The target is a hypervirulence associated protein TUDOR domain-containing protein from Mucoromycota.

Target sequence: MPVGKNDIKLGDRVEYHPIGGAPQLSTGVVEEILTETRAAGDTGVIVQASEEEPRIVIKNDNTGKASAYKLTNIEKKL

Starting nanobody, numbered sequentially like the target: QVQLQESGGGLVQAGGSLRLSCAASGYDSPIIFMGWYRQAPGKEREFVAAINSRGQILYADSVKGRFTISRDNAKNTVYLQMNSLKPEDTAVYYCAALTLRSPRELYWGQGTQVTVSS

The predicted pose of the binder on its target:
């Protein structure tokens, strides 16, 4: 069952695909939920975001780095 | 405490041009993002254009080809050149910024009014 925008909250732990379309999974913690376009994560990359298509900033459990992802990158809540 | 001062707003006829400026001061760490947003009466604030410290630029689809963002790194000032203005561009335009030490919370300017008459 795909994860919807209302299923994700700050502080949630998630399993996700860092590379879309690839089988590799990582785990992390949701640090921000962005609903407007702005710079995101540790890299400061400007990401497009809206209420309809939010971006989820996830801090990777292994590396400690935070990056922004689409909801479709998230496999499930943990 | 970061302060952002917008200028250059005003009244202009459709088809005209304006140039907005936003000067940053009071920052205690480098500015890593500066952007323009706008809010028309009764509407939610929307993204217009932004630039980050790596030179990435992004425009909202509604302004592509008409608006150009640029930055003077020496002055921590960003500019928004607005050409071919339309009445639907009428809004209060806000500058916003992120700093390296506070990368999650936007600092906002007070806004400058842009009014485009037909």
């Amino acid at each position: 069952m795909p994860v919807g925008k209302n299923d994700i909250k700050l502080g949630d732990r998630v399993e996700y695909h860092p590379i879309g379309g690839a089988p590799q999974l990582s785990t992390g913690v949701v640090e921000e939920i962005l609903t407007e376009t702005r710079a995101a994560g540790d890299t400061g990359v400007i990401v497009q975001a809206s209420e309809e298509e939010p971006r989820i900033v996830i801090k990777n459990d292994n590396t400690g780095k935070a990056s922004a992802y689409k909801l479709t990158n998230i496999e499930k809540k943990l | 405490q970061v302060q952002l001062q917008e200028s250059g707003g005003g009244l202009v006829q459709a088809g005209g041009s304006l140039r907005l400026s936003c000067a940053a001061s009071g920052y205690d760490s480098p500015i890593i993002f500066m952007g323009w947003y706008r809010q028309a009466p009764g509407k939610e604030r929307e993204f217009v254009a932004a630039i980050n410290s790596r030179g990435q630029i992004l425009y909202a689809d509604s302004v592509k080809g008409r608006f150009t963002i640029s930055r003077d790194n020496a002055k921590n000032t960003v500019y928004l050149q607005m050409n071919s203005l339309k009445p639907e561009d009428t809004a209060v335009y806000y500058c916003a910024a992120l700093t390296l030490r506070s990368p999650r919370e936007l600092y906002w300017g007070q806004g400058t009014q842009v009014t485009v008459s037909s």

All structures and binding outcomes here are predictions from modeled interfaces, not measurements.

The first mutant is F33→E, in the binder's CDR1, where the phenylalanine ring rests against target R38, A39 and I46. Predicted binding is weaker, and the model finds no reliable placement for the binder. Glutamate could in principle pair with R38, but it is probably a poor cover for the nonpolar A39 and I46.

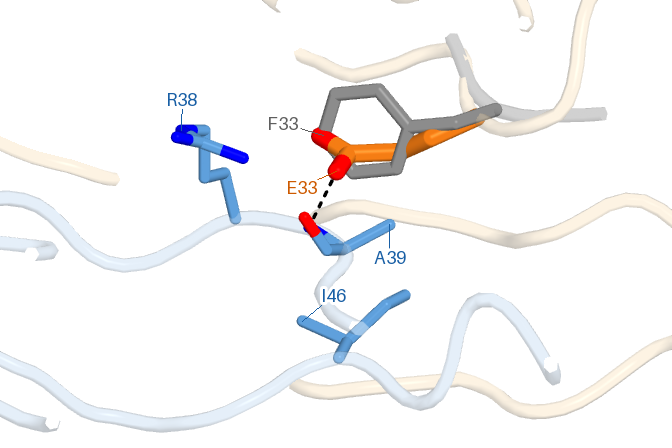
F33→E near target R38, A39 and I46, with the old side chain in gray, the new one in orange and the target's residues in blue. Here and below, any dashes link polar atoms that lie close in one sampled model; some don't hold up in repeat predictions, and the text doesn't count them.

L98→W replaces a CDR3 leucine of the starting design that lies against target R38. The change is predicted to diminish binding and leaves the docking uncertain. The two-ring indole may be too bulky for this spot.

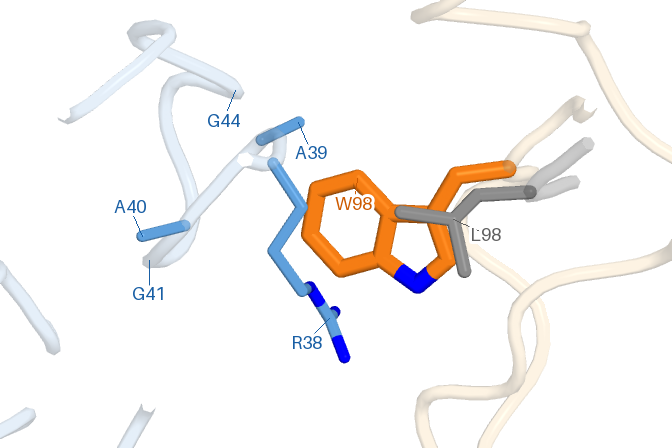
L98→W with target R38, A39, A40, G41 and G44.

In L58→I/L106→I, the binder's CDR2 leucine contacts target I46, while its CDR3 leucine only grazes target E36 and R38. Together the changes give weaker predicted binding, with no dependable pose. Isoleucine branches closer to the backbone and may fit less well, though neither position can be blamed alone.

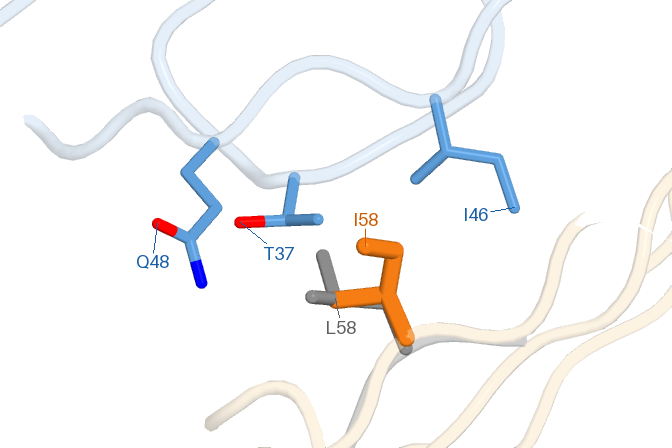
L58→I with target T37, I46 and Q48.

F33→V puts a small branched side chain in place of the binder's ring over target R38, A39 and I46. This is predicted to be highly damaging, and no convincing complex forms. Valine is nonpolar but likely too short to span the three residues.

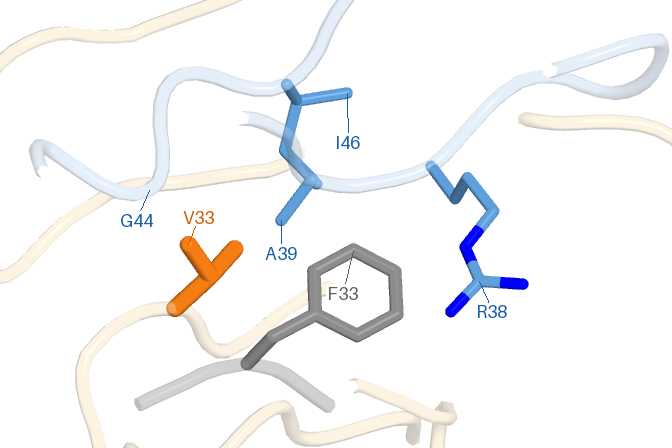
F33→V with target R38, A39, G44 and I46.

N52→I/R104→K alters two polar contacts. The binder's N52, in CDR2, hydrogen-bonds to the backbone of target G44 and leans on I46. Its R104, in CDR3, forms salt bridges with target E31 and E32 and a backbone hydrogen bond to R38. Predicted binding is much weaker, and the pose is unresolved. Isoleucine has no side-chain hydrogen bond to offer, and lysine may bridge two glutamates less well than arginine; either or both could be responsible.

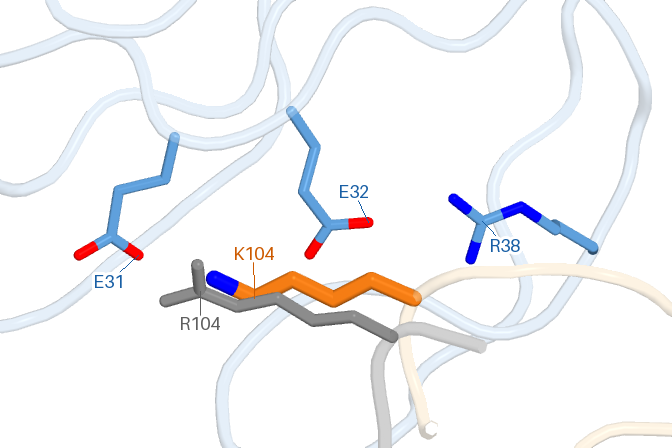
R104→K with target E31, E32 and R38.

N52→E changes only the binder's asparagine beside target G44 and I46. It is predicted to diminish binding sharply, and the binder cannot be placed with confidence. Glutamate, like isoleucine, lacks the amide's hydrogen-bond donor, which suggests that the link to the target backbone matters.

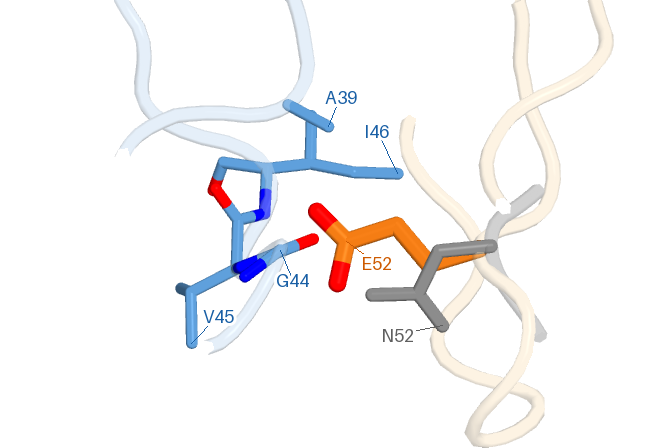
N52→E laid onto the earlier design's pose, with target A39, G44, V45 and I46.

P103→Q replaces a CDR3 proline whose backbone hydrogen-bonds to target R38. The change is predicted to be tolerated, with binding about the same, and the starting design remains the best so far. Glutamine makes no lasting target contact, so the proline's hydrogen bond appears dispensable.

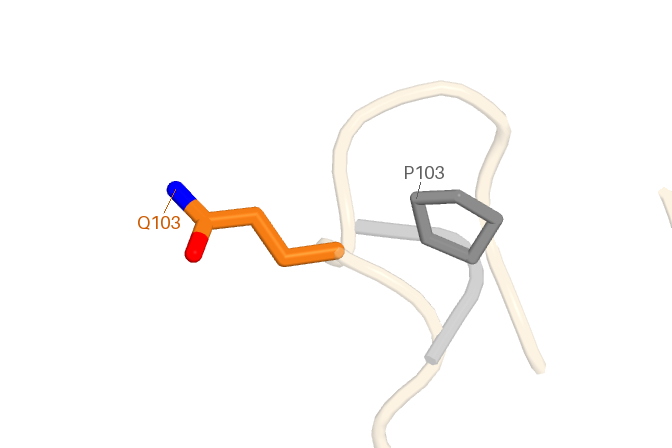
P103→Q, with the old binder laid onto the new pose and no target residue close enough to draw.

L100→G/E105→P changes two CDR3 residues, neither of which touches the target consistently. Predicted binding is stronger, and this mutant becomes the best design so far. The binder's G100 still makes no regular contact, and P105 just brushes target R38. Meanwhile its P103 loses the hydrogen bond to R38, and R104 loses its salt bridge with target E31 and its packing against E32. These contacts do not explain the gain. Glycine and proline may favor a more suitable loop shape, but their effects cannot be separated.

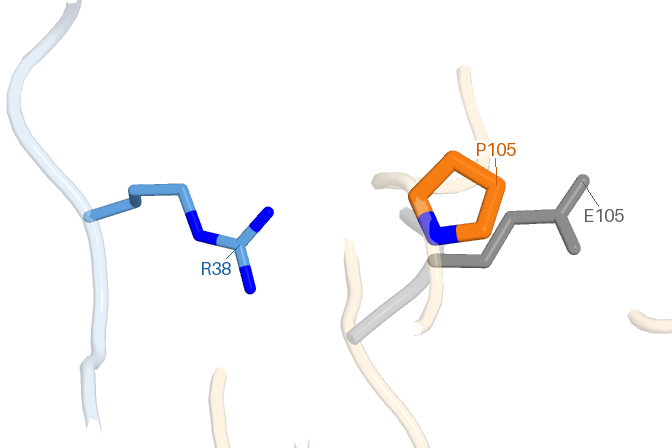
E105→P with target R38.

On this new background, F33→I swaps the binder's ring against target R38, A39 and I46 for an aliphatic chain. Predicted binding is far weaker, without a trustworthy pose. Isoleucine is larger than valine and strongly hydrophobic, so the site seems to need the ring's breadth or flatness as well.

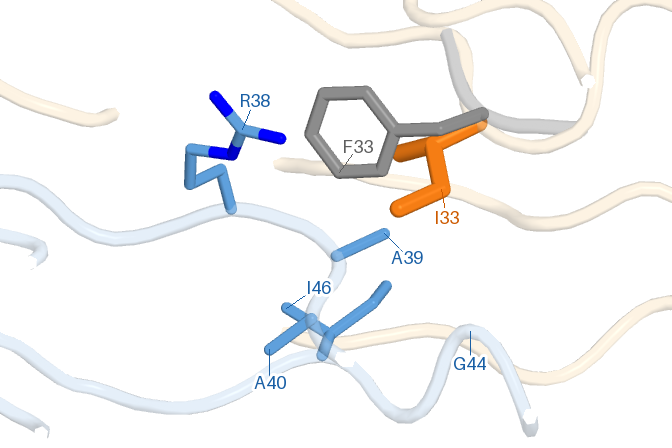
F33→I laid onto the earlier design's pose, with target R38, A39, A40, G44 and I46.

S102→W replaces a CDR3 serine that hydrogen-bonds to target E32 in the best design so far. It is predicted to boost binding and is carried forward. The tryptophan makes only light contact with target E31, but the binder's R104 now forms salt bridges with E31 and E32 and lies against E32, while L98 loses its close contact with target R38. The benefit may be indirect, with the large ring settling the loop so that the arginine meets both acids.

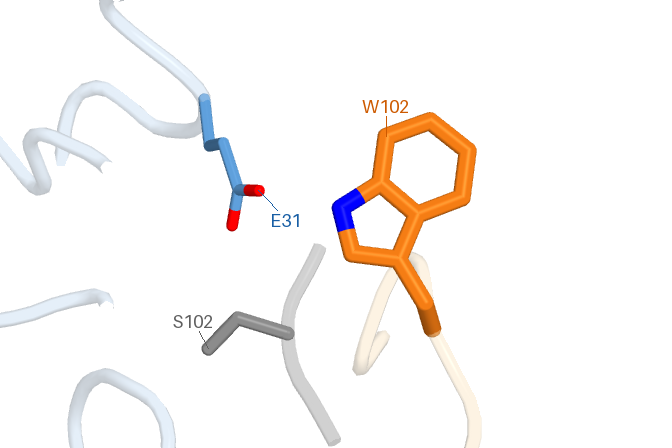
S102→W near target E31, with the old binder laid onto the new pose.

F33→T introduces a small polar residue where the binder's phenylalanine covers target R38, A39 and I46. The change is predicted to be severely damaging, and the binding mode is undefined. Threonine, like the other replacements here, probably cannot reproduce the ring's broad nonpolar face.

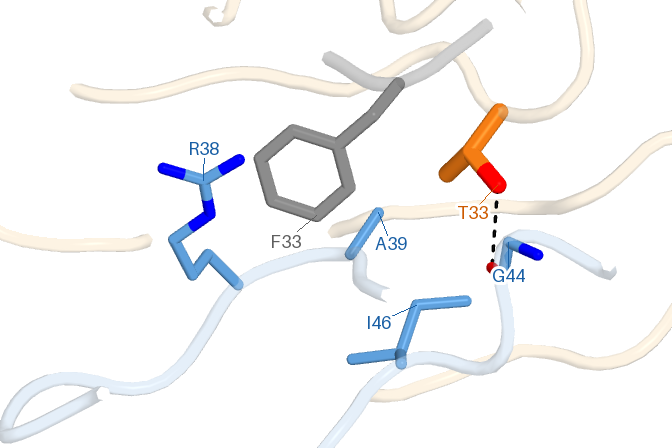
F33→T with target R38, A39, G44 and I46.

L98→F changes a binder leucine that by now only skims target R38 and A39. This is predicted to be advantageous, and the mutant becomes the best design so far. Phenylalanine sits against target A39 and G44, and the binder's I32 in CDR1 gains contact with target T43. Alanine and glycine leave room for a flat ring to approach closely. A single ring may fill that space where tryptophan overfills it, although tryptophan was tried before the other CDR3 changes.

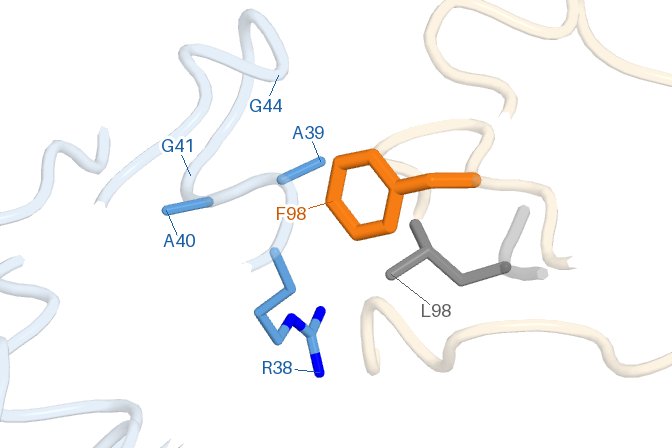
L98→F with target R38, A39, A40, G41 and G44.

R54→G removes a CDR2 side chain that rests on target V45. Predicted binding is essentially unchanged, and the best design so far keeps its arginine. Glycine has no persistent target contact, suggesting that the contact with V45 contributes little.

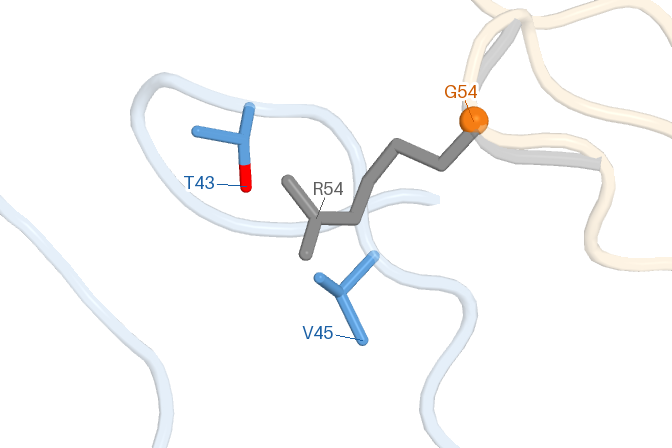
R54→G with target T43 and V45.

F98→V shrinks the binder residue lying against target A39 and G44. It is predicted to diminish binding greatly. Valine only grazes target R38, the binder's I32 loses target T43, and its R104 no longer packs against target E32. A short side chain probably leaves the space empty and loosens neighboring contacts.

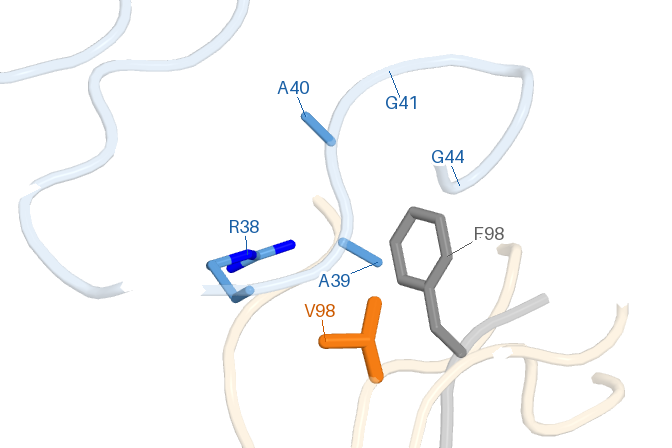
F98→V with target R38, A39, A40, G41 and G44.

P103→F replaces a binder proline that now has only marginal contact with target E32. Predicted binding is much weaker, and no reliable docking emerges. Since glutamine was tolerated in the starting loop, proline itself may not be essential. The bulky ring could crowd the target, or the altered loop could depend more on proline.

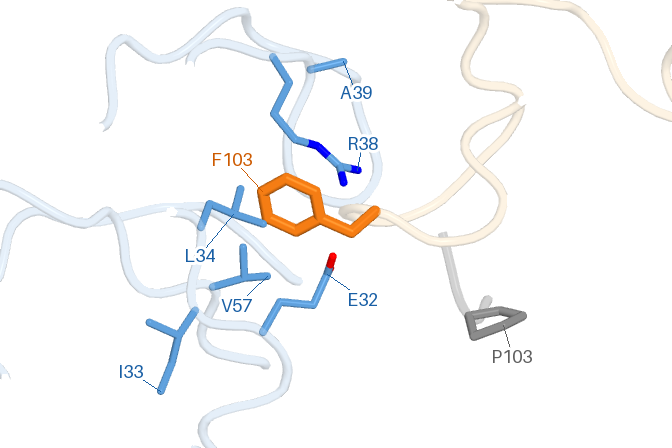
P103→F laid onto the earlier design's pose, with target E32, I33, L34, R38, A39 and V57.

F98→S puts a small hydroxyl-bearing residue in place of the binder's ring on target A39 and G44. This is predicted to be very damaging. Serine hardly reaches target R38, and the binder's I32 again loses target T43. The binder's R54 and R104 gain hydrogen bonds to the backbone of target T43 and G41, respectively, but these apparently cannot replace the ring's packing.

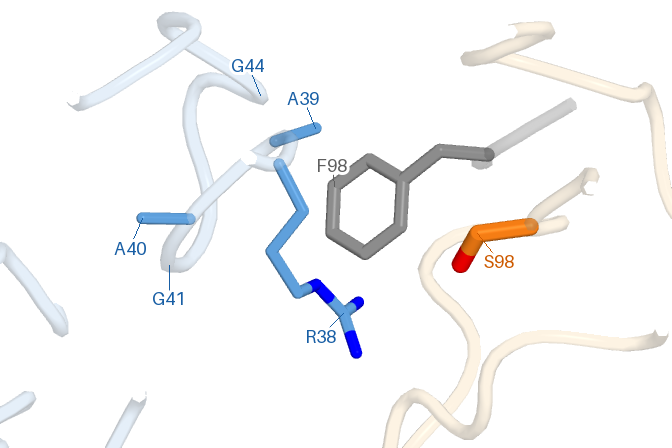
F98→S with target R38, A39, A40, G41 and G44.

The best design overall carries L98→F/L100→G/S102→W/E105→P, all in CDR3. Its modeled interface is confident, and its predicted binding is far stronger than that of the starting nanobody.

Final sequence: QVQLQESGGGLVQAGGSLRLSCAASGYDSPIIFMGWYRQAPGKEREFVAAINSRGQILYADSVKGRFTISRDNAKNTVYLQMNSLKPEDTAVYYCAAFTGRWPRPLYWGQGTQVTVSS

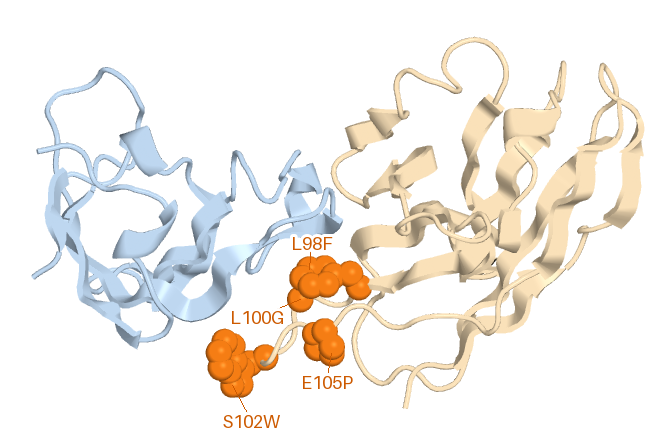
The final complex, with the target in pale blue, the binder in pale orange and the side chains that differ from the start as orange spheres.

For this target, the predictions favor phenylalanine at two binder positions: 33, over target R38, A39 and I46, and 98, against target A39 and G44. They also favor asparagine at 52, bonded to the backbone of target G44. In CDR3 they favor tryptophan at 102 beside target E31, and glycine at 100 and proline at 105 as a pair. Arginine at 104, never changed alone, ends up in salt bridges with target E31, E32 and D42.

The binder's L58 and L106, changed only together, are best retained against target I46 and R38, respectively. Its Y37, F47, R45 and Q56 contact target T37, T37, E36 and I46 in that order, but remain untested. Position 54 accepts glycine, and 103 accepts glutamine in the starting loop. The predictions argue against smaller nonaromatic residues at 33, small residues or tryptophan at 98, glutamate at 52 and phenylalanine at 103.